The target was a DUF2007 domain-containing protein from Bacteroidota: MKKDEDIVKIFTGSTITVNILKEELEEAGIPSLVKNDFEAGIVAGFAGGIPNLADLYVNESDKKRAEPFVKEISGTN

The starting binder was an antibody Fv: VH: QVQLKESGPGLVAPSQSLSITCTVSGLSLTSANVNWVRQPPGKGLEWLGMISYLGVEVYNSTLKSRLSISKDNSKSQIFLKMNSLQTIDDARYYCVRLRIQTSELDYWGQGTLVTVSA VL: QAVVTQESALTTSPGETVTLTCRSSTGAEKSLRRANWVQEKPDHLFTGLIGAYNARVPGVPARFSGSLIGDKAALTITGAQTEDEAIYFCALIRLFRMVFGGGTKLTVL

Predicted starting complex, target first:
């Protein structure tokens, strides 16, 4: 991420899906930042599947270049 | 339940075109990414291309000059056209759903056998 | 265009642990974290086993696991069973391309 540039949220989803999108953007030369504010899923006592959500951010200047990737990953069942 | 079923011509003469239809039930094509894959007899899998839920077409670069993929969302059908067939194109052709959010190839058709014969 | 390489054949015995590997012609890559694994049984019965980041497809037995070992993606079968005799394909999947390996024939004797 470039320092001193505003970042914008472009996607929210499961940790797996966010990491897929991050890798796709990285290969396209678009740096991105994952924020996983739901690491609380490691809090004691949770059994079974953990609903892990993460946010993905890019530099504002990269938002338009990232848009086709976000669109393709967003709309499947 | 989700099902994909391929329907093709069986036999194709050399240098002619192949048309295969994938009919999908239990899933809307406005929310599905569908891939075409083939398997020559006794050999491995080769990805041919895909059409995304948005209608974006992507092709295997080595075959793209001969391939066309399209769909009709209202009929729940995806179409593969391949031109200039030769015996190297003998294969079982499959349509396969990719769940891109998890990178899972989760629904496979039974495949349709295509033989190119003189 | 990447070439995906797998062992052509492996043999194991019931109860043994066996590891199948998958590597890309472009060397150690981040794409191997997303390697997909698919099983082919007679007659042309394909089943997805492993998706992105080694996640097991729902319904797949727990003896199947994915991992990254060095510059290779790996499918490990812990306690192989006779019904695991099959051909196993590795796939490298991207939004805009996909490449399959040549497949590994696993024999369980």
């Amino acid at each position: 991420m470039k320092k001193d540039e505003d970042i914008v949220k472009i996607f929210t989803g499961s940790t797996i899906t966010v990491n897929i999108l991050k890798e796709e953007l990285e290969e396209a030369g678009i740096p991105s930042l994952v924020k996983n504010d739901f690491e609380a899923g490691i809090v004691a006592g949770f059994a079974g599947g953990i609903p892990n959500l993460a946010d993905l951010y890019v530099n504002e200047s990269d938002k338009k270049r990232a848009e086709p990737f976000v669109k393709e990953i967003s709309g499947t069942n | 339940q989700v099902q994909l079923k391929e329907s093709g011509p069986g036999l194709v003469a050399p240098s002619q075109s192949l048309s295969i239809t994938c009919t999908v039930s239990g899933l809307s094509l406005t929310s599905a990414n569908v891939n075409w894959v083939r398997q020559p007899p006794g050999k491995g899998l080769e990805w041919l291309g895909m059409i995304s839920y948005l209608g974006v077409e992507v092709y295997n670069s080595t075959l793209k000059s001969r391939l066309s993929i399209s769909k009709d969302n209202s009929k729940s059908q995806i179409f593969l056209k391949m031109n200039s067939l030769q015996t190297i194109d003998d294969a079982r052709y499959y349509c396969v759903r990719l769940r891109i959010q998890t990178s899972e190839l989760d629904y496979w058709g039974q495949g349709t056998l295509v033989t190119v014969s003189a | 265009q990447a070439v995906v390489t797998q062992e052509s054949a492996l043999t194991t015995s019931p109860g043994e642990t066996v590891t199948l590997t998958c590597r890309s012609s472009t060397g150690a890559e981040k794409s191997l974290r997303r390697a997909n694994w698919v099983q082919e049984k007679p007659d042309h019965l394909f089943t997805g086993l492993i998706g992105a980041y080694n996640a097991r497809v729902p319904g797949v037995p727990a003896r199947f696991s994915g991992s990254l070992i060095g510059d290779k993606a790996a499918l490990t079968i812990t306690g192989a069973q006779t019904e695991d005799e099959a051909i196993y394909f590795c796939a490298l999947i991207r939004l805009f391309r996909m490449v399959f390996g040549g497949g590994t024939k696993l024999t369980v004797l």

The site comprised a helix bearing Ile16, Thr17, Ile20 and the acidic Glu23, Glu24 and Glu27, a second helix bearing Phe69, Lys71, Glu72 and Ile73, and the tail from Ser74 to Asn77. Binder residues are marked VH or VL, unmarked residues are the target's, and numbering is sequential along each chain. Every structure and verdict here came from computation, with nothing measured.

## Variant 1: VH T102Y and VL K30R

In the starting design, the first baseline, VH Thr102 (CDR-H3) grazed Ile16 and Ile20, while VL Lys30 (CDR-L1) formed a salt bridge with Glu26. The pair was predicted to be strongly deleterious. No reliable binding pose emerged, so the cause could not be traced to either substitution.

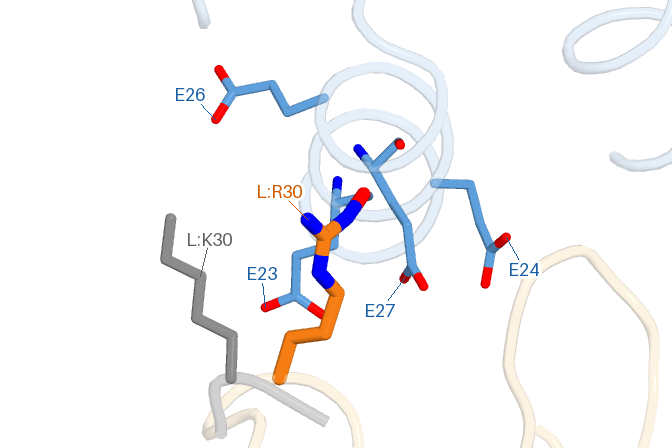
VL K30R near Glu23, Glu24, Glu26 and Glu27, with the old side chain gray, the new one orange and target residues blue. Throughout, dashed lines are the polar contacts of just the one model drawn; the text counts only contacts that most of the models share.

## Variant 2: VH T102I and VL A55I

VH Thr102 lay at the edge of Ile16 and Ile20, and VL Ala55 (CDR-L2) just reached Ile16. Computed to be favorable, this variant became the baseline. VH Ile102 packed against Ile16, as did VL Tyr53, while VL Ile55 still only brushed it. Better burial of that hydrophobic side chain probably helped, though neither substitution was tested alone.

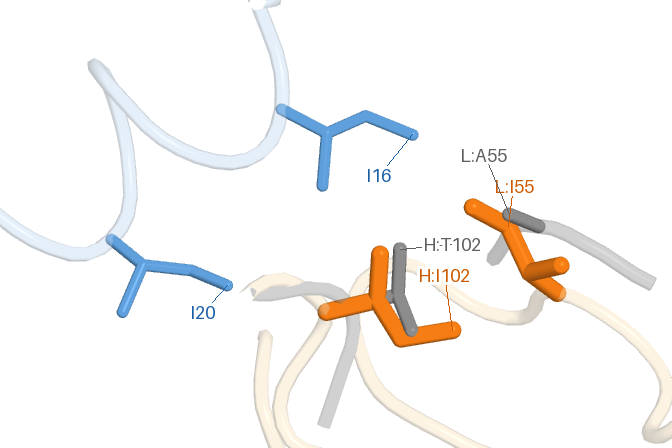
VH T102I and VL A55I beside Ile16 and Ile20.

## Variant 3: VH S31T, VH I100N and VL R97H

VH Ser31 (CDR-H1) lightly touched Thr76 and Asn77, VH Ile100 (CDR-H3) skimmed Ile20, Glu72, Ile73 and Gly75, and VL Arg97 (CDR-L3) paired with Glu27. The combination was computed to be highly unfavorable, and the complex could not be modelled with confidence. Putting an amide near hydrophobic residues or removing a positive charge may each have contributed.

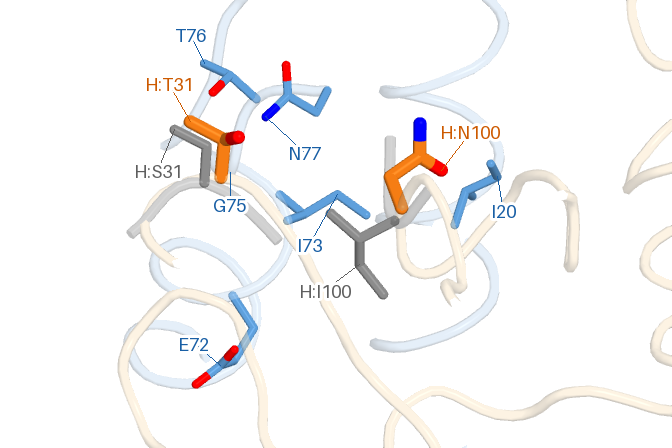
VH I100N and S31T, superposed on the baseline pose, with Ile20, Glu72, Ile73 and Gly75 to Asn77.

## Variant 4: VH Y53H

VH Tyr53 (CDR-H2) hydrogen-bonded to the backbone of Lys71 and Gly75 and rested on Glu72 and Gly75. Histidine was predicted to be beneficial and was carried forward. It packed against Glu72 and Thr76 and bonded to the Ser74 backbone, while VH Ser31 gained a main-chain hydrogen bond with Asn77. The smaller polar ring may have let the tail settle closer.

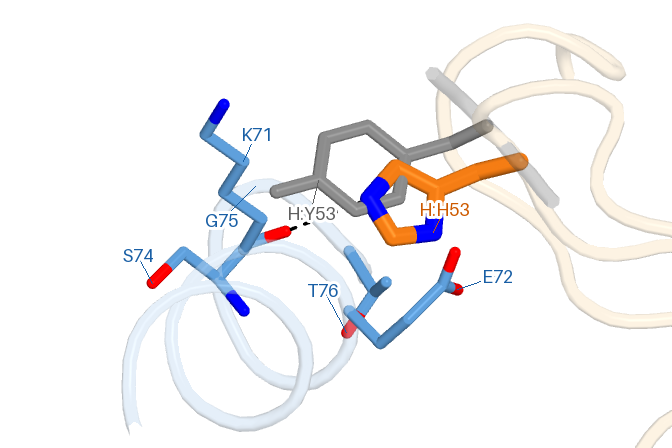
VH Y53H among Lys71, Glu72, Ser74, Gly75 and Thr76.

## Variant 5: VL R34F and L95Y

VL Arg34 (CDR-L1) lay against Ile20 and Glu24 and formed salt bridges with Glu23 and Glu24. VL Leu95 (CDR-L3) contacted Glu24, Phe69 and Glu72, its backbone bonding to Glu24. Together the substitutions were computed to be unfavorable. VL Tyr95 reached Ile20 and the Phe69 backbone, but VL Phe34 merely packed against Ile20 and Glu23. Lost charge pairing was a likely cost.

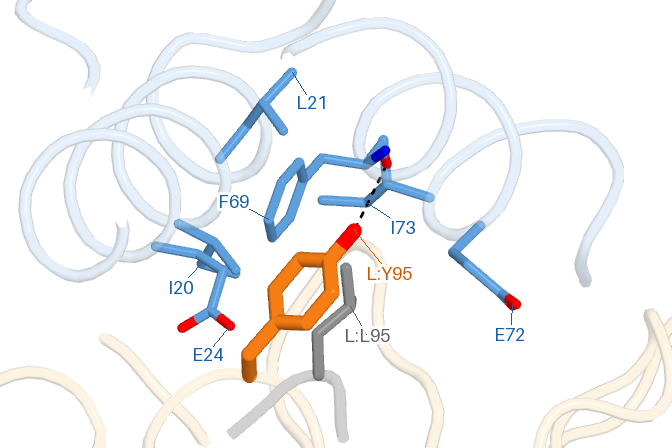
VL L95Y with Ile20, Leu21, Glu24, Phe69, Glu72 and Ile73.

## Variant 6: VL R34Y

Here VL Arg34, the partner of Glu23 and Glu24, was replaced alone. The prediction was deleterious. Tyrosine bonded to the Asn19 backbone and packed against Ile20 and Glu23, while VH Ser103 and VL Tyr53 lost their hold on Ile20. Like phenylalanine, it apparently could not replace a flexible cation among these carboxylates.

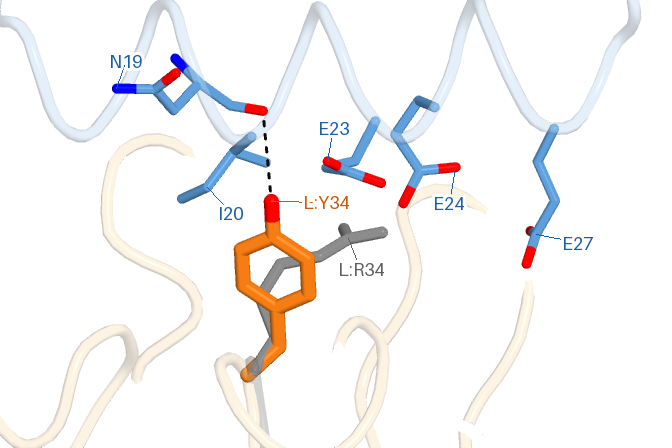
VL R34Y near Asn19, Ile20, Glu23, Glu24 and Glu27.

## Variant 7: VH Q101E and VL R94Y

VH Gln101 (CDR-H3) spanned the helices, packing against Thr17 and Ile73, with hydrogen bonds from its own backbone to Thr17 and to the Ile73 backbone. VL Arg94 (CDR-L3) lay along Glu24 and formed a salt bridge with Glu27. This variant was predicted to be deleterious. VH Glu101 kept the Thr17 bond but exchanged Ile73 for Thr76, and VL Tyr94 only packed against Glu27. Both substitutions made the binder more negative, which plausibly suited this acidic surface poorly.

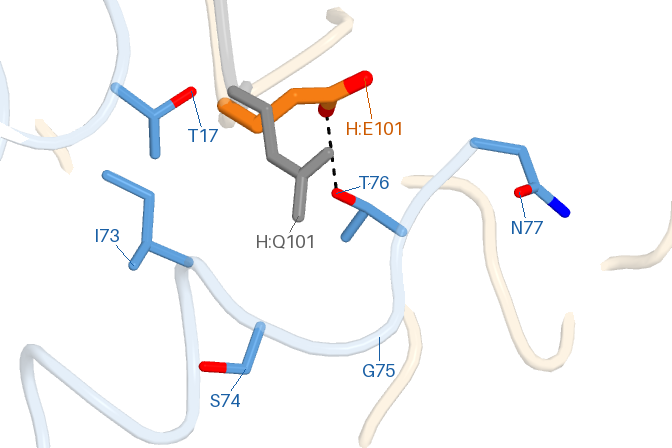
VH Q101E with Thr17 and Ile73 to Asn77.

## Variant 8: VH Q101H

VH Gln101, lodged between Thr17 and Ile73, was now changed by itself. Histidine was computed to be strongly unfavorable. It preserved the hydrogen bonds and added one to Asn77, but packed against Ser74 and Gly75 instead. VH Ser31 lost its main-chain bond with Asn77, and VH Ile102 left Ile16. The rigid ring may have fitted poorly where a slender amide had sat, disturbing nearby contacts.

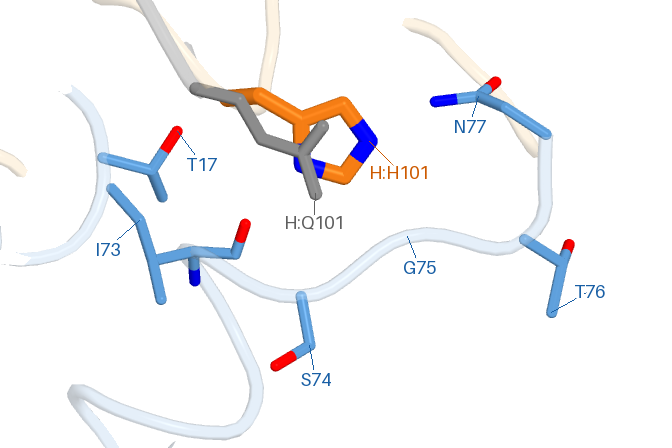
VH Q101H with Thr17 and Ile73 to Asn77.

## Variant 9: VL R33S

VL Arg33 (CDR-L1) formed a salt bridge with Glu23. Serine was predicted to be neutral, and the baseline stood. It hydrogen-bonded to the same glutamate, suggesting that a polar contact sufficed here, with VL Arg34 still supplying charge next door.

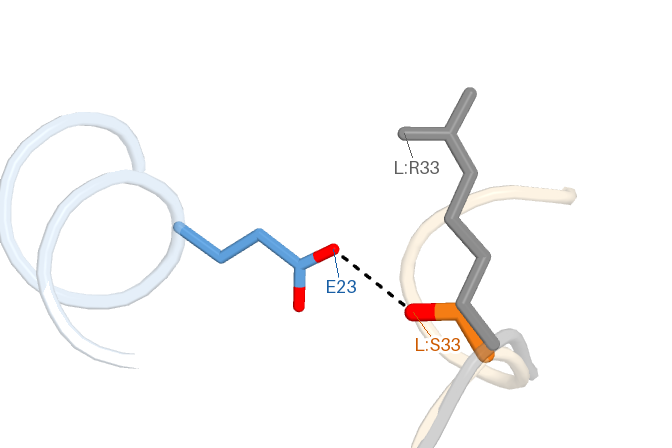
VL R33S beside Glu23.

## Variant 10: VH R97W and S103Y

In CDR-H3, VH Arg97 scarcely met Asn77, and VH Ser103 packed against Ile20. The computed effect was neutral, so neither substitution was kept. VH Trp97 rested on Asn77 and VH Tyr103 added a hydrogen bond to Glu24, but VL Arg34 stopped packing against Ile20 and Glu24. Gains and losses may have cancelled.

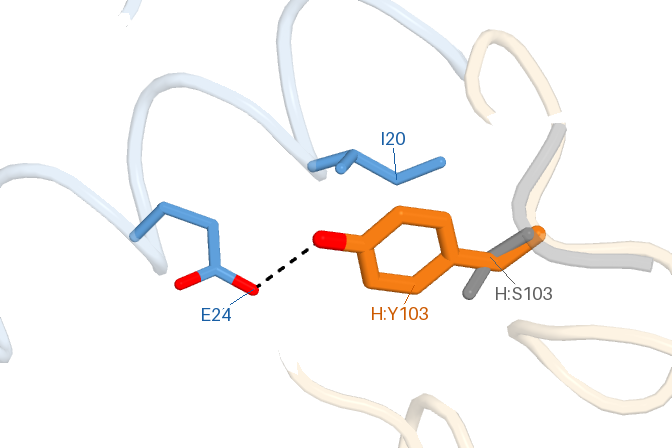
VH S103Y with Ile20 and Glu24.

## Variant 11: VH S31L

VH Ser31 touched Thr76 and bonded to Asn77, partly from backbone to backbone. Leucine, predicted to be neutral, was not retained. The main-chain bond survived and another formed to Thr76, so this position probably worked largely through its backbone.

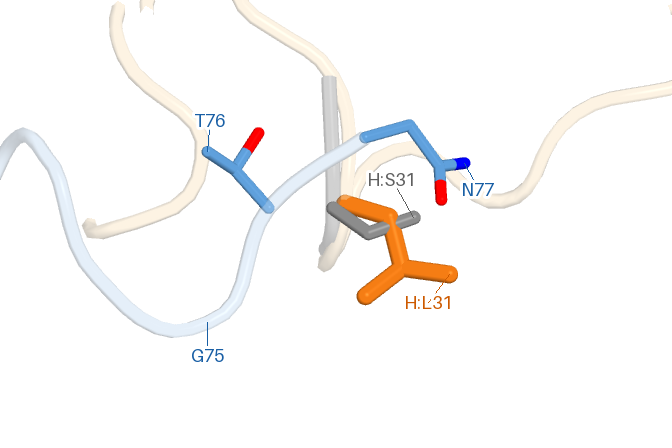
VH S31L near Gly75, Thr76 and Asn77.

## Variant 12: VH V58Y, R99N and I100V

VH Val58 (CDR-H2) had no persistent target contact. In CDR-H3, VH Arg99 grazed Asn77 and VH Ile100 packed against Ile73 and Thr76. The three together were predicted to be beneficial and formed the new baseline. VH Tyr58 packed against Glu72 and hydrogen-bonded to it, while VH Asn99 and VH Val100 kept their predecessors' contacts. VH Gln101 shifted from Ile73 to Thr76, and VL Leu95 reached Ile73. The tyrosine's longer reach offered a plausible explanation, but its share was not isolated.

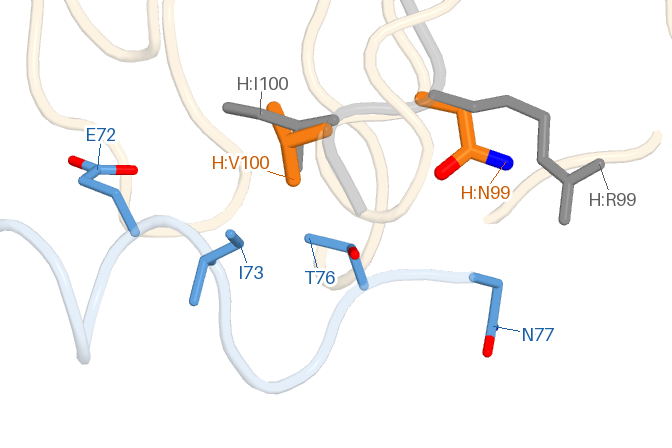
VH I100V and R99N with Glu72, Ile73, Thr76 and Asn77.

## Variant 13: VL A28S

VL Ala28 (CDR-L1) made no lasting contact with the target. The substitution was computed to be neutral and was dropped. Serine made none either, presumably lying too far away to matter.

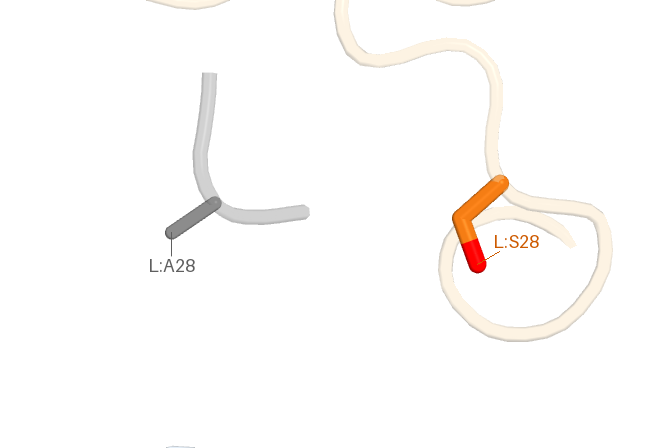
VL A28S, with the earlier binder superposed on the new pose and no target residue close enough to draw.

## Variant 14: VH Y58A and VL F96R

VH Tyr58 packed against and bonded to Glu72, and VL Phe96 (CDR-L3) covered Phe69 and Glu72. Replacing both was computed to be unfavorable. VL Arg96 formed a salt bridge with Glu72 but gave up Phe69, VH Ala58 lost contact, and VH Ser52 lost its hydrogen bond to Glu72. The added charge apparently could not repay the lost aromatic packing and hydroxyl bonds.

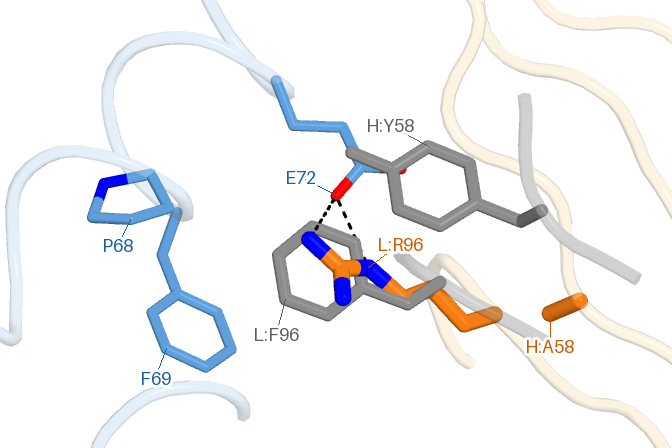
VL F96R and VH Y58A with Pro68, Phe69 and Glu72.

## Variant 15: VH S52F and VL R33K

VH Ser52 (CDR-H2) hydrogen-bonded to Glu72, and VL Arg33 paired with Glu23. The predicted effect was strongly deleterious. VH Phe52 packed against Glu72 without bonding, VH Tyr58 lost its own bond to that residue, and VL Lys33 had no stable contact. Since serine had been tolerated at VL position 33, crowding around Glu72 seemed the likelier cause, though the lysine could not be excluded.

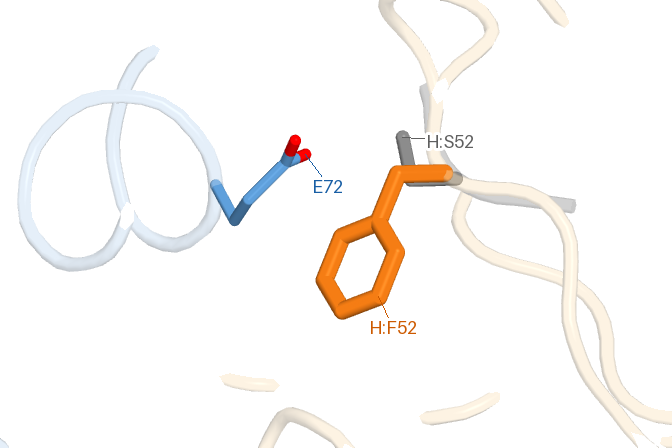
VH S52F against Glu72.

## The final design

Variant 12 was the best overall, carrying VH Y53H, V58Y, R99N, I100V and T102I with VL A55I. Its interface was confidently modelled, and its predicted binding was far more favorable than the starting design's.

Its sequence was: VH: QVQLKESGPGLVAPSQSLSITCTVSGLSLTSANVNWVRQPPGKGLEWLGMISHLGVEYYNSTLKSRLSISKDNSKSQIFLKMNSLQTIDDARYYCVRLNVQISELDYWGQGTLVTVSA VL: QAVVTQESALTTSPGETVTLTCRSSTGAEKSLRRANWVQEKPDHLFTGLIGAYNIRVPGVPARFSGSLIGDKAALTITGAQTEDEAIYFCALIRLFRMVFGGGTKLTVL

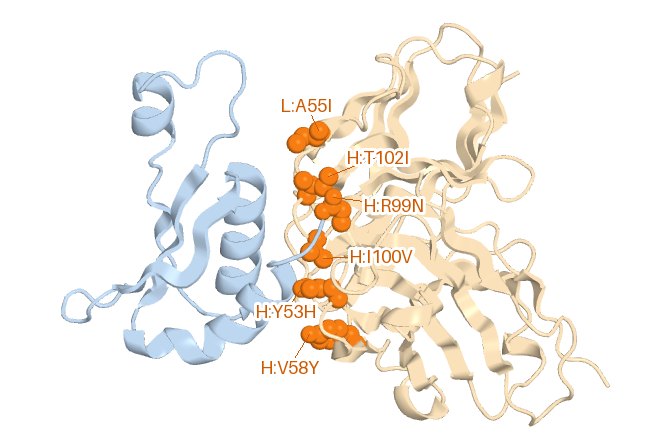
The final complex, with the target pale blue, the binder pale orange and substituted side chains as orange spheres.

## What the target wants

On the first helix, the predictions favored positive charge facing the glutamates, most clearly VL Arg34 and less certainly VL Arg94, whereas VL position 33 accepted serine. They also favored hydrophobic cover for Ile16 and Ile20, supplied by VH Ile102, VL Ile55 and VL Tyr53.

On the second helix, the preferred designs met Glu72 with hydroxyls from VH Ser52 and VH Tyr58, and covered Phe69 and Ile73 with the nonpolar VL Leu95, VL Phe96 and VH Val100. Toward the tail, they had a compact polar ring in VH His53, a flexible neutral amide in VH Gln101 and backbone bonding from VH position 31.

The predictions argued against aromatics at VL position 34 and histidine at VH position 101. On weaker evidence from combined substitutions, they also disfavored added negative charge, bulk at VH position 52 and removal of the aromatics around Glu72.